Design review: a minibinder for an HPr family phosphocarrier protein

The target is an HPr family phosphocarrier protein from Collinsella; the sequence shown may be one domain of it.

Target sequence: MIEFSHVISDAEGLHARPVALVASAVHPWESSVTVTCRGASTSARDLMGLMGLCARRGDELAVRVEGPDEEACAAALREVFTF

Starting binder sequence: SMILIKEAKRYKRRIRRVLAVPASSVSEEDIKDLIRDSEEHMKKMIMQLKALKAAGKPSNAGVIAEIEKQGYELFDLMQKLDDKRDEAKAAAAN

Computed backbone of the complex, before any changes:
């Protein structure tokens, strides 16, 4: 199990583009990926769920990666959490 | 729910029209406005979806499925609209 966090700096928050980047990054992996913001959680594979977090600039996203390929998955995810 | 679905279809049509023309023929600001309005509508759809799922009524399965379908289709077009905004910005720079 690997966890990391990211504070959103993008003025538009977790909008469609970063949501798509996250879901694409998760797509090839088998690990469970959970994103939590302000106590609400969703799968990173759930595009509607990610949009529904309504995360804004300054919000902290907690990312939990758990599975057989969690190390490679988490490494790939860290690269797209730049918004 | 019928209003939310109708408006999602209207946003999809507007985005498709923008995507169908050269980036040099649309203003970056008009694209930004469409992105913002589409995102606001998407959030309304997600809130309604959450409420319908929380109610847990089997009779809502059809409207839930339709909101999800419209949401994923709108989301896909919104990604393309982000790309279009970047193209329009590049075209205006020189």
């Amino acid at each position: 199990m690997i966890e990391f966090s990211h504070v959103i700096s993008d003025a538009e928050g977790l909008h469609a583009r970063p949501v798509a980047l996250v879901a694409s990054a998760v797509h090839p992996w088998e690990s469970s990926v959970t994103v939590t913001c302000r106590g609400a959680s969703t799968s990173a594979r759930d595009l509607m769920g990610l949009m529904g977090l309504c995360a804004r600039r300054g919000d902290e996203l907690a990312v939990r990666v758990e599975g057989p390929d969690e190390e490679a998955c988490a490494a790939a995810l860290r690269e797209v959490f730049t918004f | 729910s019928m209003i939310l679905i109708k408006e999602a279809k209207r946003y999809k049509r507007r985005i498709r029209r923008v995507l169908a023309v050269p980036a040099s023929s649309v203003s970056e600001e008009d694209i930004k406005d469409l992105i913002r309005d589409s995102e606001e509508h998407m959030k309304k759809m997600i809130m309604q979806l959450k409420a319908l799922k929380a109610a847990g009524k089997p009779s809502n399965a059809g409207v839930i499925a339709e909101i999800e379908k419209q949401g994923y289709e709108l989301f896909d077009l919104m990604q393309k609209l982000d790309d279009k905004r970047d193209e329009a910005k590049a075209a205006a720079a020189n």

Every structure and ranking below was computed; the outcomes reflect predicted interface quality, and no experiment stands behind them.

1. The first variant, L49Y + M78E + D83P, changed three binder positions in the starting design. L49, on helix 2, packed against the target's M48. M78, on helix 3, made only slight contact with A16, and D83, also on helix 3, formed a salt bridge with R17. With L49Y + M78E + D83P, the binder was predicted to rank far below the working design, which stayed as it was. The model gave no reliable placement for the new side chains. D83P removed a charge that had paired with R17, which may have hurt, but the three effects cannot be separated.

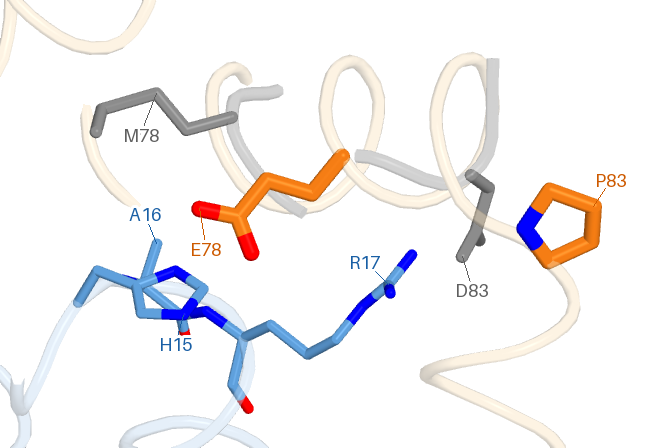
M78E and D83P in orange over the old side chains in gray, laid onto the earlier design's pose, with the target's H15, A16 and R17 in blue. These views use one predicted model apiece and draw its polar contacts as dashes; the text follows the consensus of the predictions, so the two can differ.

2. K43R exchanged one positively charged side chain for another on helix 2, where K43 packed against the target's C54. If the K43R substitution had to be summed up in a word, the prediction would be "neutral", and the working design was kept. R43 still packed against C54. The likely reason is that charge and contact were both preserved.

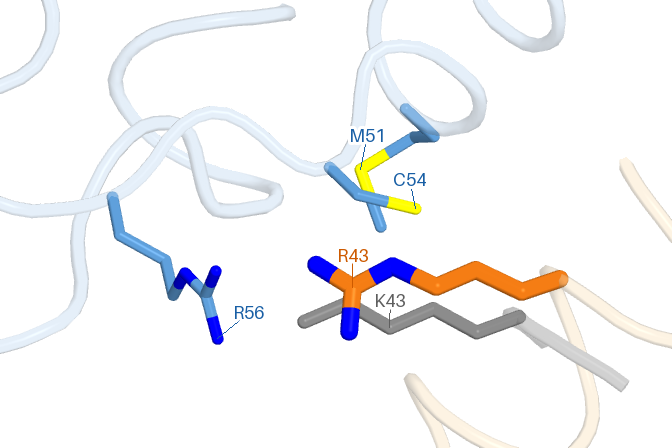
K43R, with the target's M51, C54 and R56.

3. I46N + G71K + R85W again touched two helices. I46, on helix 2, packed against the target's M48, M51 and G52. G71, on helix 3, just grazed M48. R85, further along helix 3, formed a salt bridge with E12 while lying near the like-charged R17. In the modelling, the I46N + G71K + R85W variant looked like a much worse binder than the working design, and it was dropped. No dependable pose came back. Placing polar asparagine where isoleucine had met a largely hydrophobic patch probably did not help, though the substitutions were not tested apart.

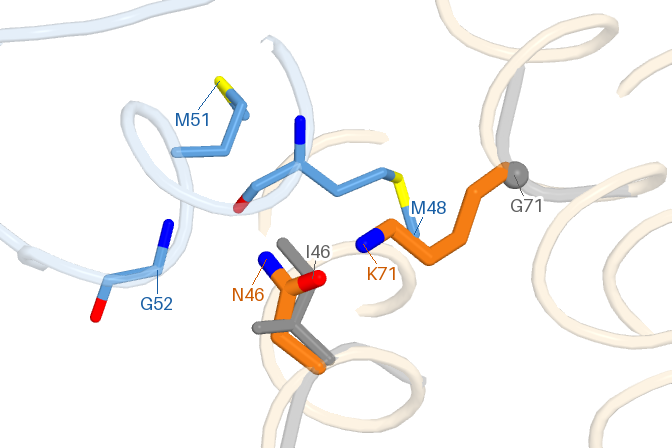
I46N and G71K laid onto the earlier design's pose, with the target's M48, M51 and G52.

4. F75V shortened a helix 3 side chain that packed against five target residues: A16, V19, A20, L47 and M51. With F75V, the binder was predicted to rank alongside the working design, which was not replaced. V75 kept only L47, and K43 lost its packing on C54, while the binder's Y72 gained a hydrogen bond to the target's D46. The contacts don't explain why so much lost packing cost so little.

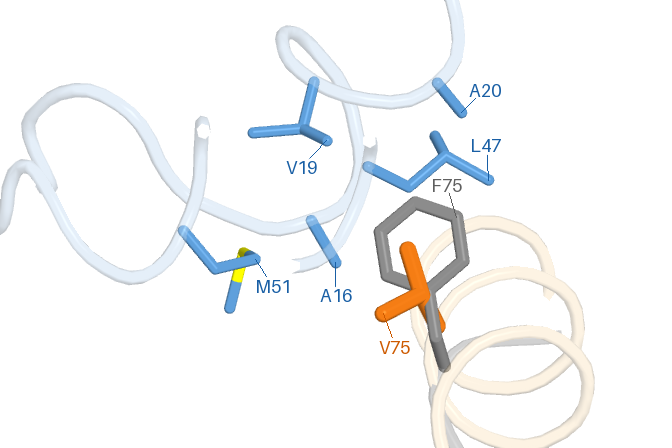
F75V, with the target's A16, V19, A20, L47 and M51.

5. M42L replaced one hydrophobic side chain with another on helix 2, where M42 had only brushed the target's M48 and M51. If M42L had to be summed up in a word, it would be "better", as predicted, and it became the working design. L42 packed against M51. Nearby, E39 also reached M51 and F75 reached M48, while D82 lost its hydrogen bond to the backbone of R17. The firmer hydrophobic contact with M51 is the likely gain.

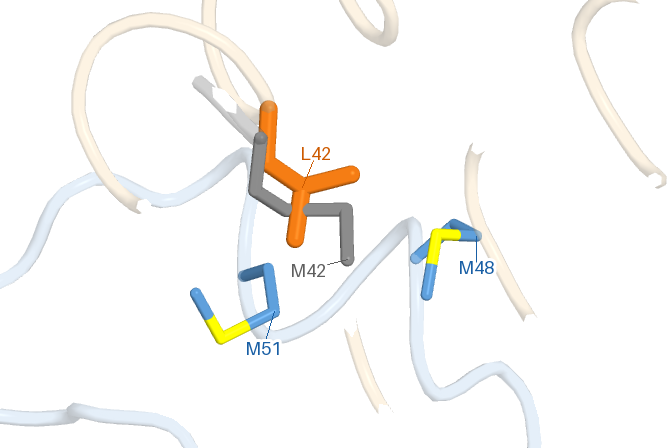
M42L, with the target's M48 and M51.

6. I46V trimmed the helix 2 isoleucine that packed against the target's M48, M51 and G52. The I46V variant looked like a worse binder than the working design by prediction, so it was not carried forward. V46 kept M48 but lost the other two residues. New polar contacts, from E39 to the backbone of A16 and from D82 to R17, did not make up the difference. Valine's smaller size probably left this patch less well covered.

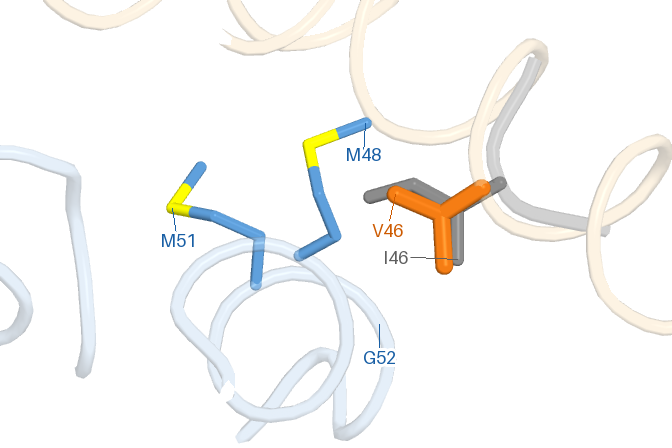
I46V, with the target's M48, M51 and G52.

7. K43R was tried again, now beside L42; K43 still packed against the target's C54. With K43R, the binder was predicted to rank alongside the working design, which stayed in place. R43 kept C54 and added side-chain hydrogen bonds to the backbone of L14 and M51. Those extra bonds brought no visible gain in the prediction, and the contacts don't say why.

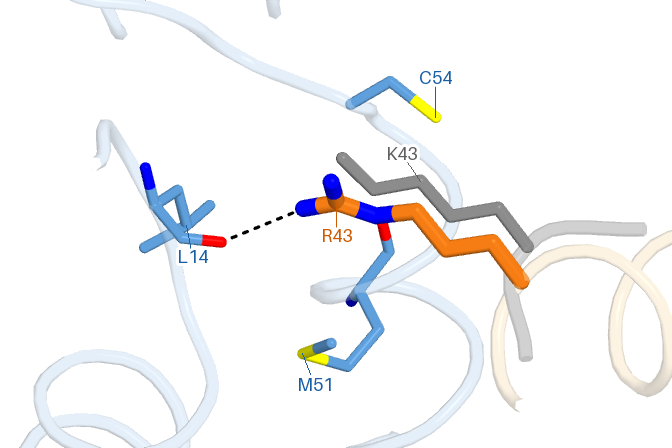
K43R beside L42, with the target's L14, M51 and C54.

8. G71W put a large aromatic side chain at a helix 3 position where glycine, having no side chain, had scarcely met the target's M48. If G71W had to be summed up in a word, it would be "better", and by a wide predicted margin; it became the working design. W71 packed against L47, M48 and M51. I46 and F75 gave up their contacts with M48, but L49 picked that residue up. The likely reason is the broad hydrophobic surface that tryptophan laid over this patch.

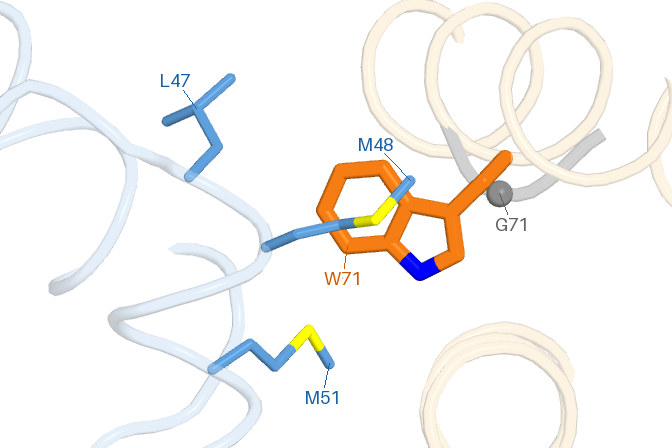
G71W, with the target's L47, M48 and M51.

9. L42F enlarged the helix 2 leucine that packed against the target's M51. The L42F variant looked, in the computed ranking, like a far worse binder than the working design, and L42 was retained. The model no longer placed the interface with confidence, so there are no new contacts to read. Phenylalanine is also hydrophobic, so its greater bulk is the likelier problem.

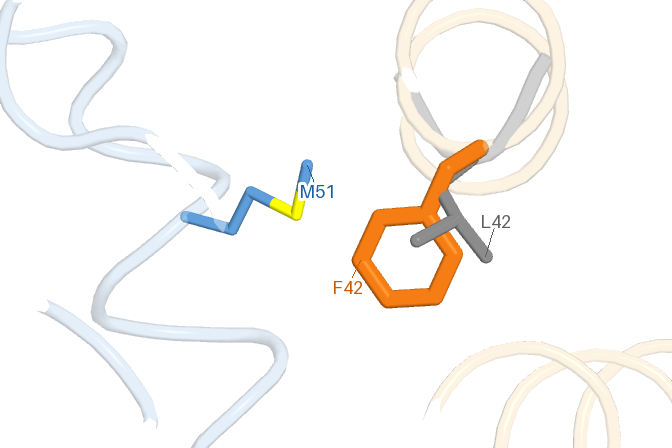
L42F laid onto the earlier design's pose, with the target's M51.

10. L42A + Y72F + F75Y altered three interface positions together. L42 packed against the target's M51; Y72, on helix 3, against L47 and M48; and F75, one turn further on, against A16, V19, A20 and L47. With L42A + Y72F + F75Y, the binder was predicted to rank far below the working design, which was left unchanged. The pose was again unreliable. Alanine offers much less hydrophobic surface than leucine, a plausible part of the loss, but nothing here isolates it.

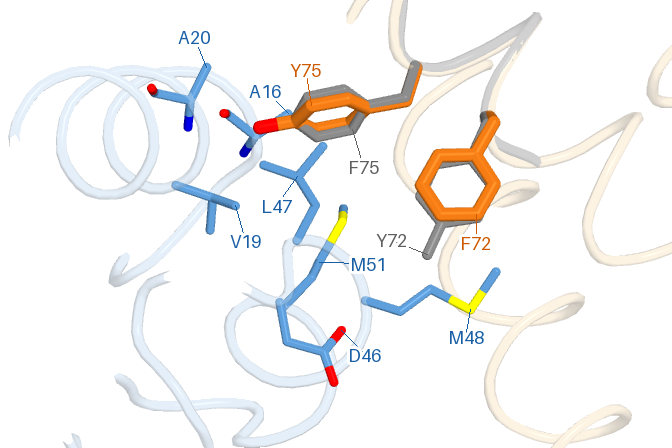
Y72F and F75Y laid onto the earlier design's pose, with the target's A16, V19, A20, D46, L47, M48 and M51.

11. K43R returned, this time with W71 in place and K43 packing against the target's M51 instead of C54. If K43R had to be summed up in a word, the prediction would once more be "neutral", and lysine stayed. R43 kept M51 and again made side-chain hydrogen bonds to the backbone of L14 and M51. Either long, positively charged side chain seems to serve here.

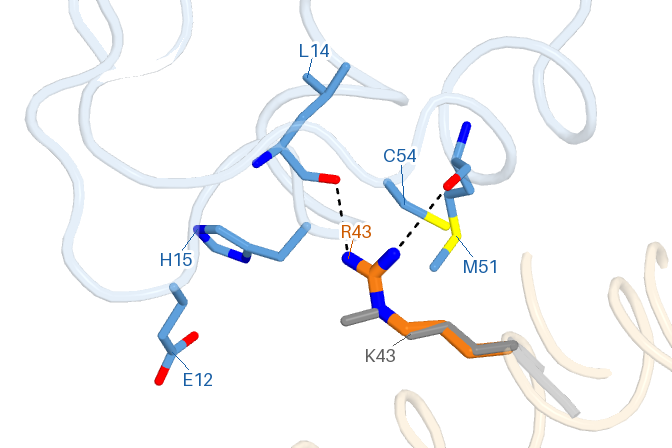
K43R beside W71, with the target's E12, L14, H15, M51 and C54.

12. E39N removed a negative charge on helix 2. E39 packed against the target's H15, A16 and M51 and hydrogen-bonded to the backbone of A16, but it also lay near the like-charged E12. The E39N variant looked like neither a better nor a worse binder than the working design in the modelling, and it was not adopted. N39 kept H15 and the hydrogen bond. Relief from E12 may have balanced the lost packing.

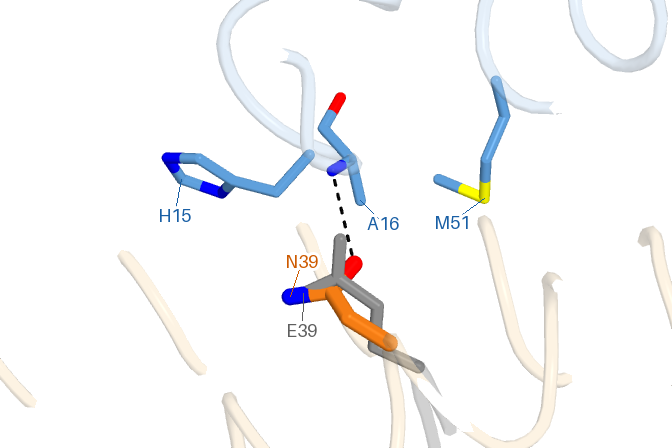
E39N, with the target's H15, A16 and M51.

13. E39N + I46V + D82Y began from the same design. E39 made the contacts just described, I46 packed against the target's M51 and G52, and D82, on helix 3, packed against R17. With E39N + I46V + D82Y, the binder was predicted to rank above the working design, and all three substitutions were carried forward. N39 kept H15 and its bond to A16, and V46 met M48 and G52. Y82 packed against H15, A16 and R17 and hydrogen-bonded to H15. That larger aromatic contact may be the main gain, but D82Y was never tested alone.

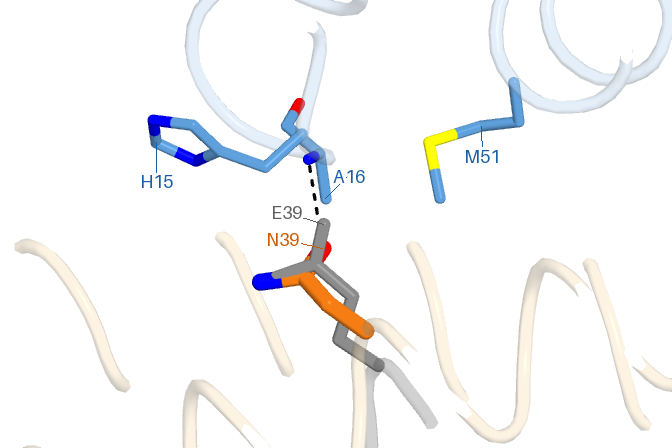
E39N as it sat in the triple variant, with the target's H15, A16 and M51.

14. E68D shortened an acidic side chain on helix 3 that packed against the target's M48. If E68D had to be summed up in a word, it would be "neutral", as predicted, and E68 stayed. D68 still packed against M48. The charge was unchanged and the contact survived the loss of length, which fits the result.

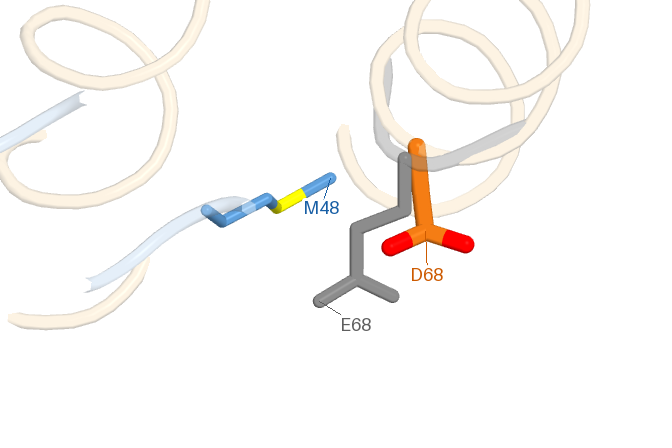
E68D, with the target's M48.

15. N39F + Y72F + F75L changed three positions. N39 packed against the target's H15 and hydrogen-bonded to the backbone of A16, Y72 packed against L47 and M48, and F75 against A16, V19, A20 and L47. The N39F + Y72F + F75L variant looked like a far worse binder than the working design, by prediction, and was rejected. F39 packed against H15 and M51, and F72 kept both its contacts, but L75 lost V19 and A20. Elsewhere, the D86 salt bridge with R17 disappeared. Leucine's smaller surface may have contributed; the share of each substitution is unknown.

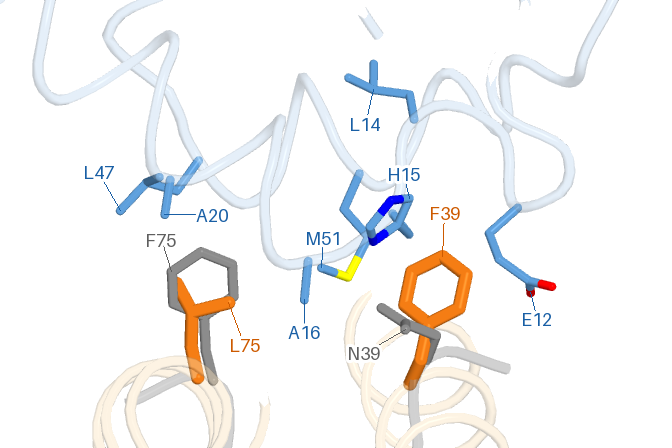
N39F and F75L, with the target's E12, L14, H15, A16, A20, L47 and M51.

16. W71Y kept an aromatic ring on helix 3 but made it smaller; W71 packed against the target's L47, M48 and M51. With W71Y, the binder was predicted to rank below the working design, so tryptophan remained. Y71 held only M48, and V46 lost G52. The reduced hydrophobic surface is the likely cause.

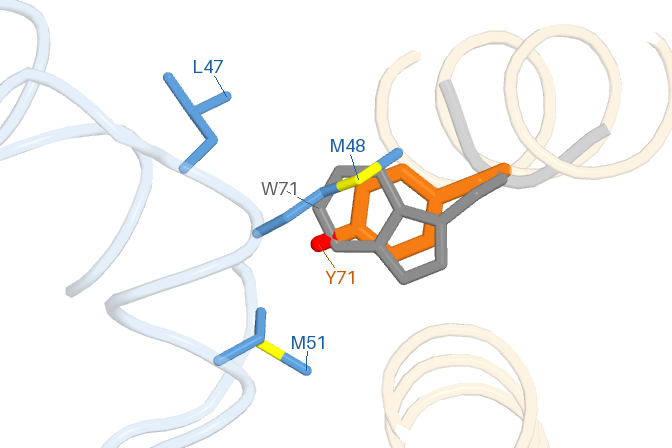
W71Y, with the target's L47, M48 and M51.

17. N39V swapped a polar helix 2 side chain for a hydrophobic one; N39 packed against the target's H15 and hydrogen-bonded to the backbone of A16. If N39V had to be summed up in a word, the prediction would be "neutral", and N39 was kept. V39 still packed against H15 but could not make the side-chain hydrogen bond. Y82 gained hydrogen bonds to the backbone of A16 and R17, while D86 lost its salt bridge with R17. These changes may have offset one another.

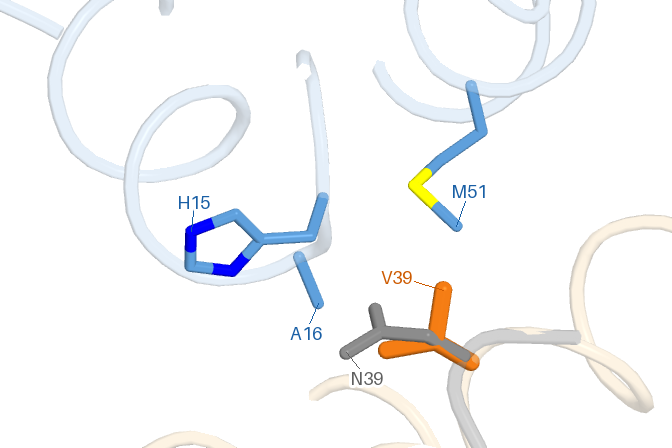
N39V, with the target's H15, A16 and M51.

The best design overall was therefore the one from variant 13, carrying E39N + M42L + I46V + G71W + D82Y relative to the start. It was predicted to rank far above the starting design, with a confidently modelled interface.

Final binder sequence: SMILIKEAKRYKRRIRRVLAVPASSVSEEDIKDLIRDSNEHLKKMVMQLKALKAAGKPSNAGVIAEIEKQWYELFDLMQKLYDKRDEAKAAAAN

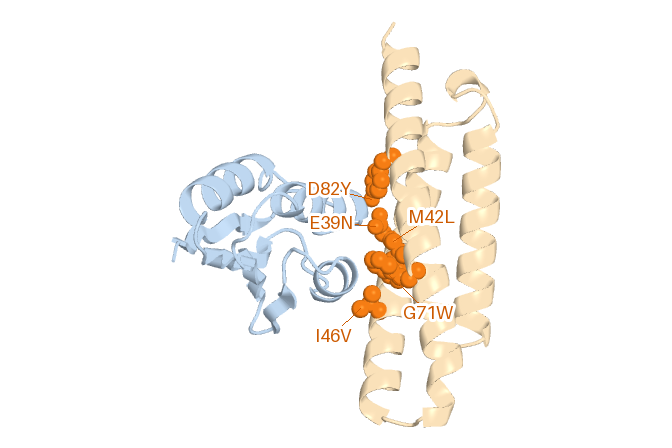
The whole final complex, with the target in pale blue, the binder in pale orange, and the side chains that differ from the start as orange spheres.

What this target wants, as far as the predictions show, is a well-fitted hydrophobic face against L47, M48 and M51. They favor tryptophan at 71 most clearly: glycine and tyrosine each ranked lower in single comparisons. They favor leucine at 42, ahead of methionine and far ahead of phenylalanine, so more bulk is not always better. Position 46 suits an aliphatic side chain, but the choice depends on its surroundings: valine ranked worse alone before W71 was present, yet belonged to the best combination afterwards. Asparagine there appeared only in a failed triple.

At the H15, A16 and R17 end, the predictions favor tyrosine at 82, with the caution that it was tested only in company. Acids at 83 and 86 match the positive charge of R17. Losing the D86 contact did not always lower the ranking, however, and D83 was replaced only within a failed triple.

Some positions are forgiving. Lysine and arginine were interchangeable at 43, as were glutamate and aspartate at 68. Position 39 accepted glutamate, asparagine or valine, while phenylalanine there was seen only in a failed combination. At 75, keeping phenylalanine is the cautious choice: valine was neutral early on, and tyrosine and leucine appeared only in failed groups. Y72 is also best left alone, since its replacement was never tested singly. The predictions give most reason to avoid shrinking W71 or enlarging L42, and they advise against changing several contact residues at once unless each can also be checked alone.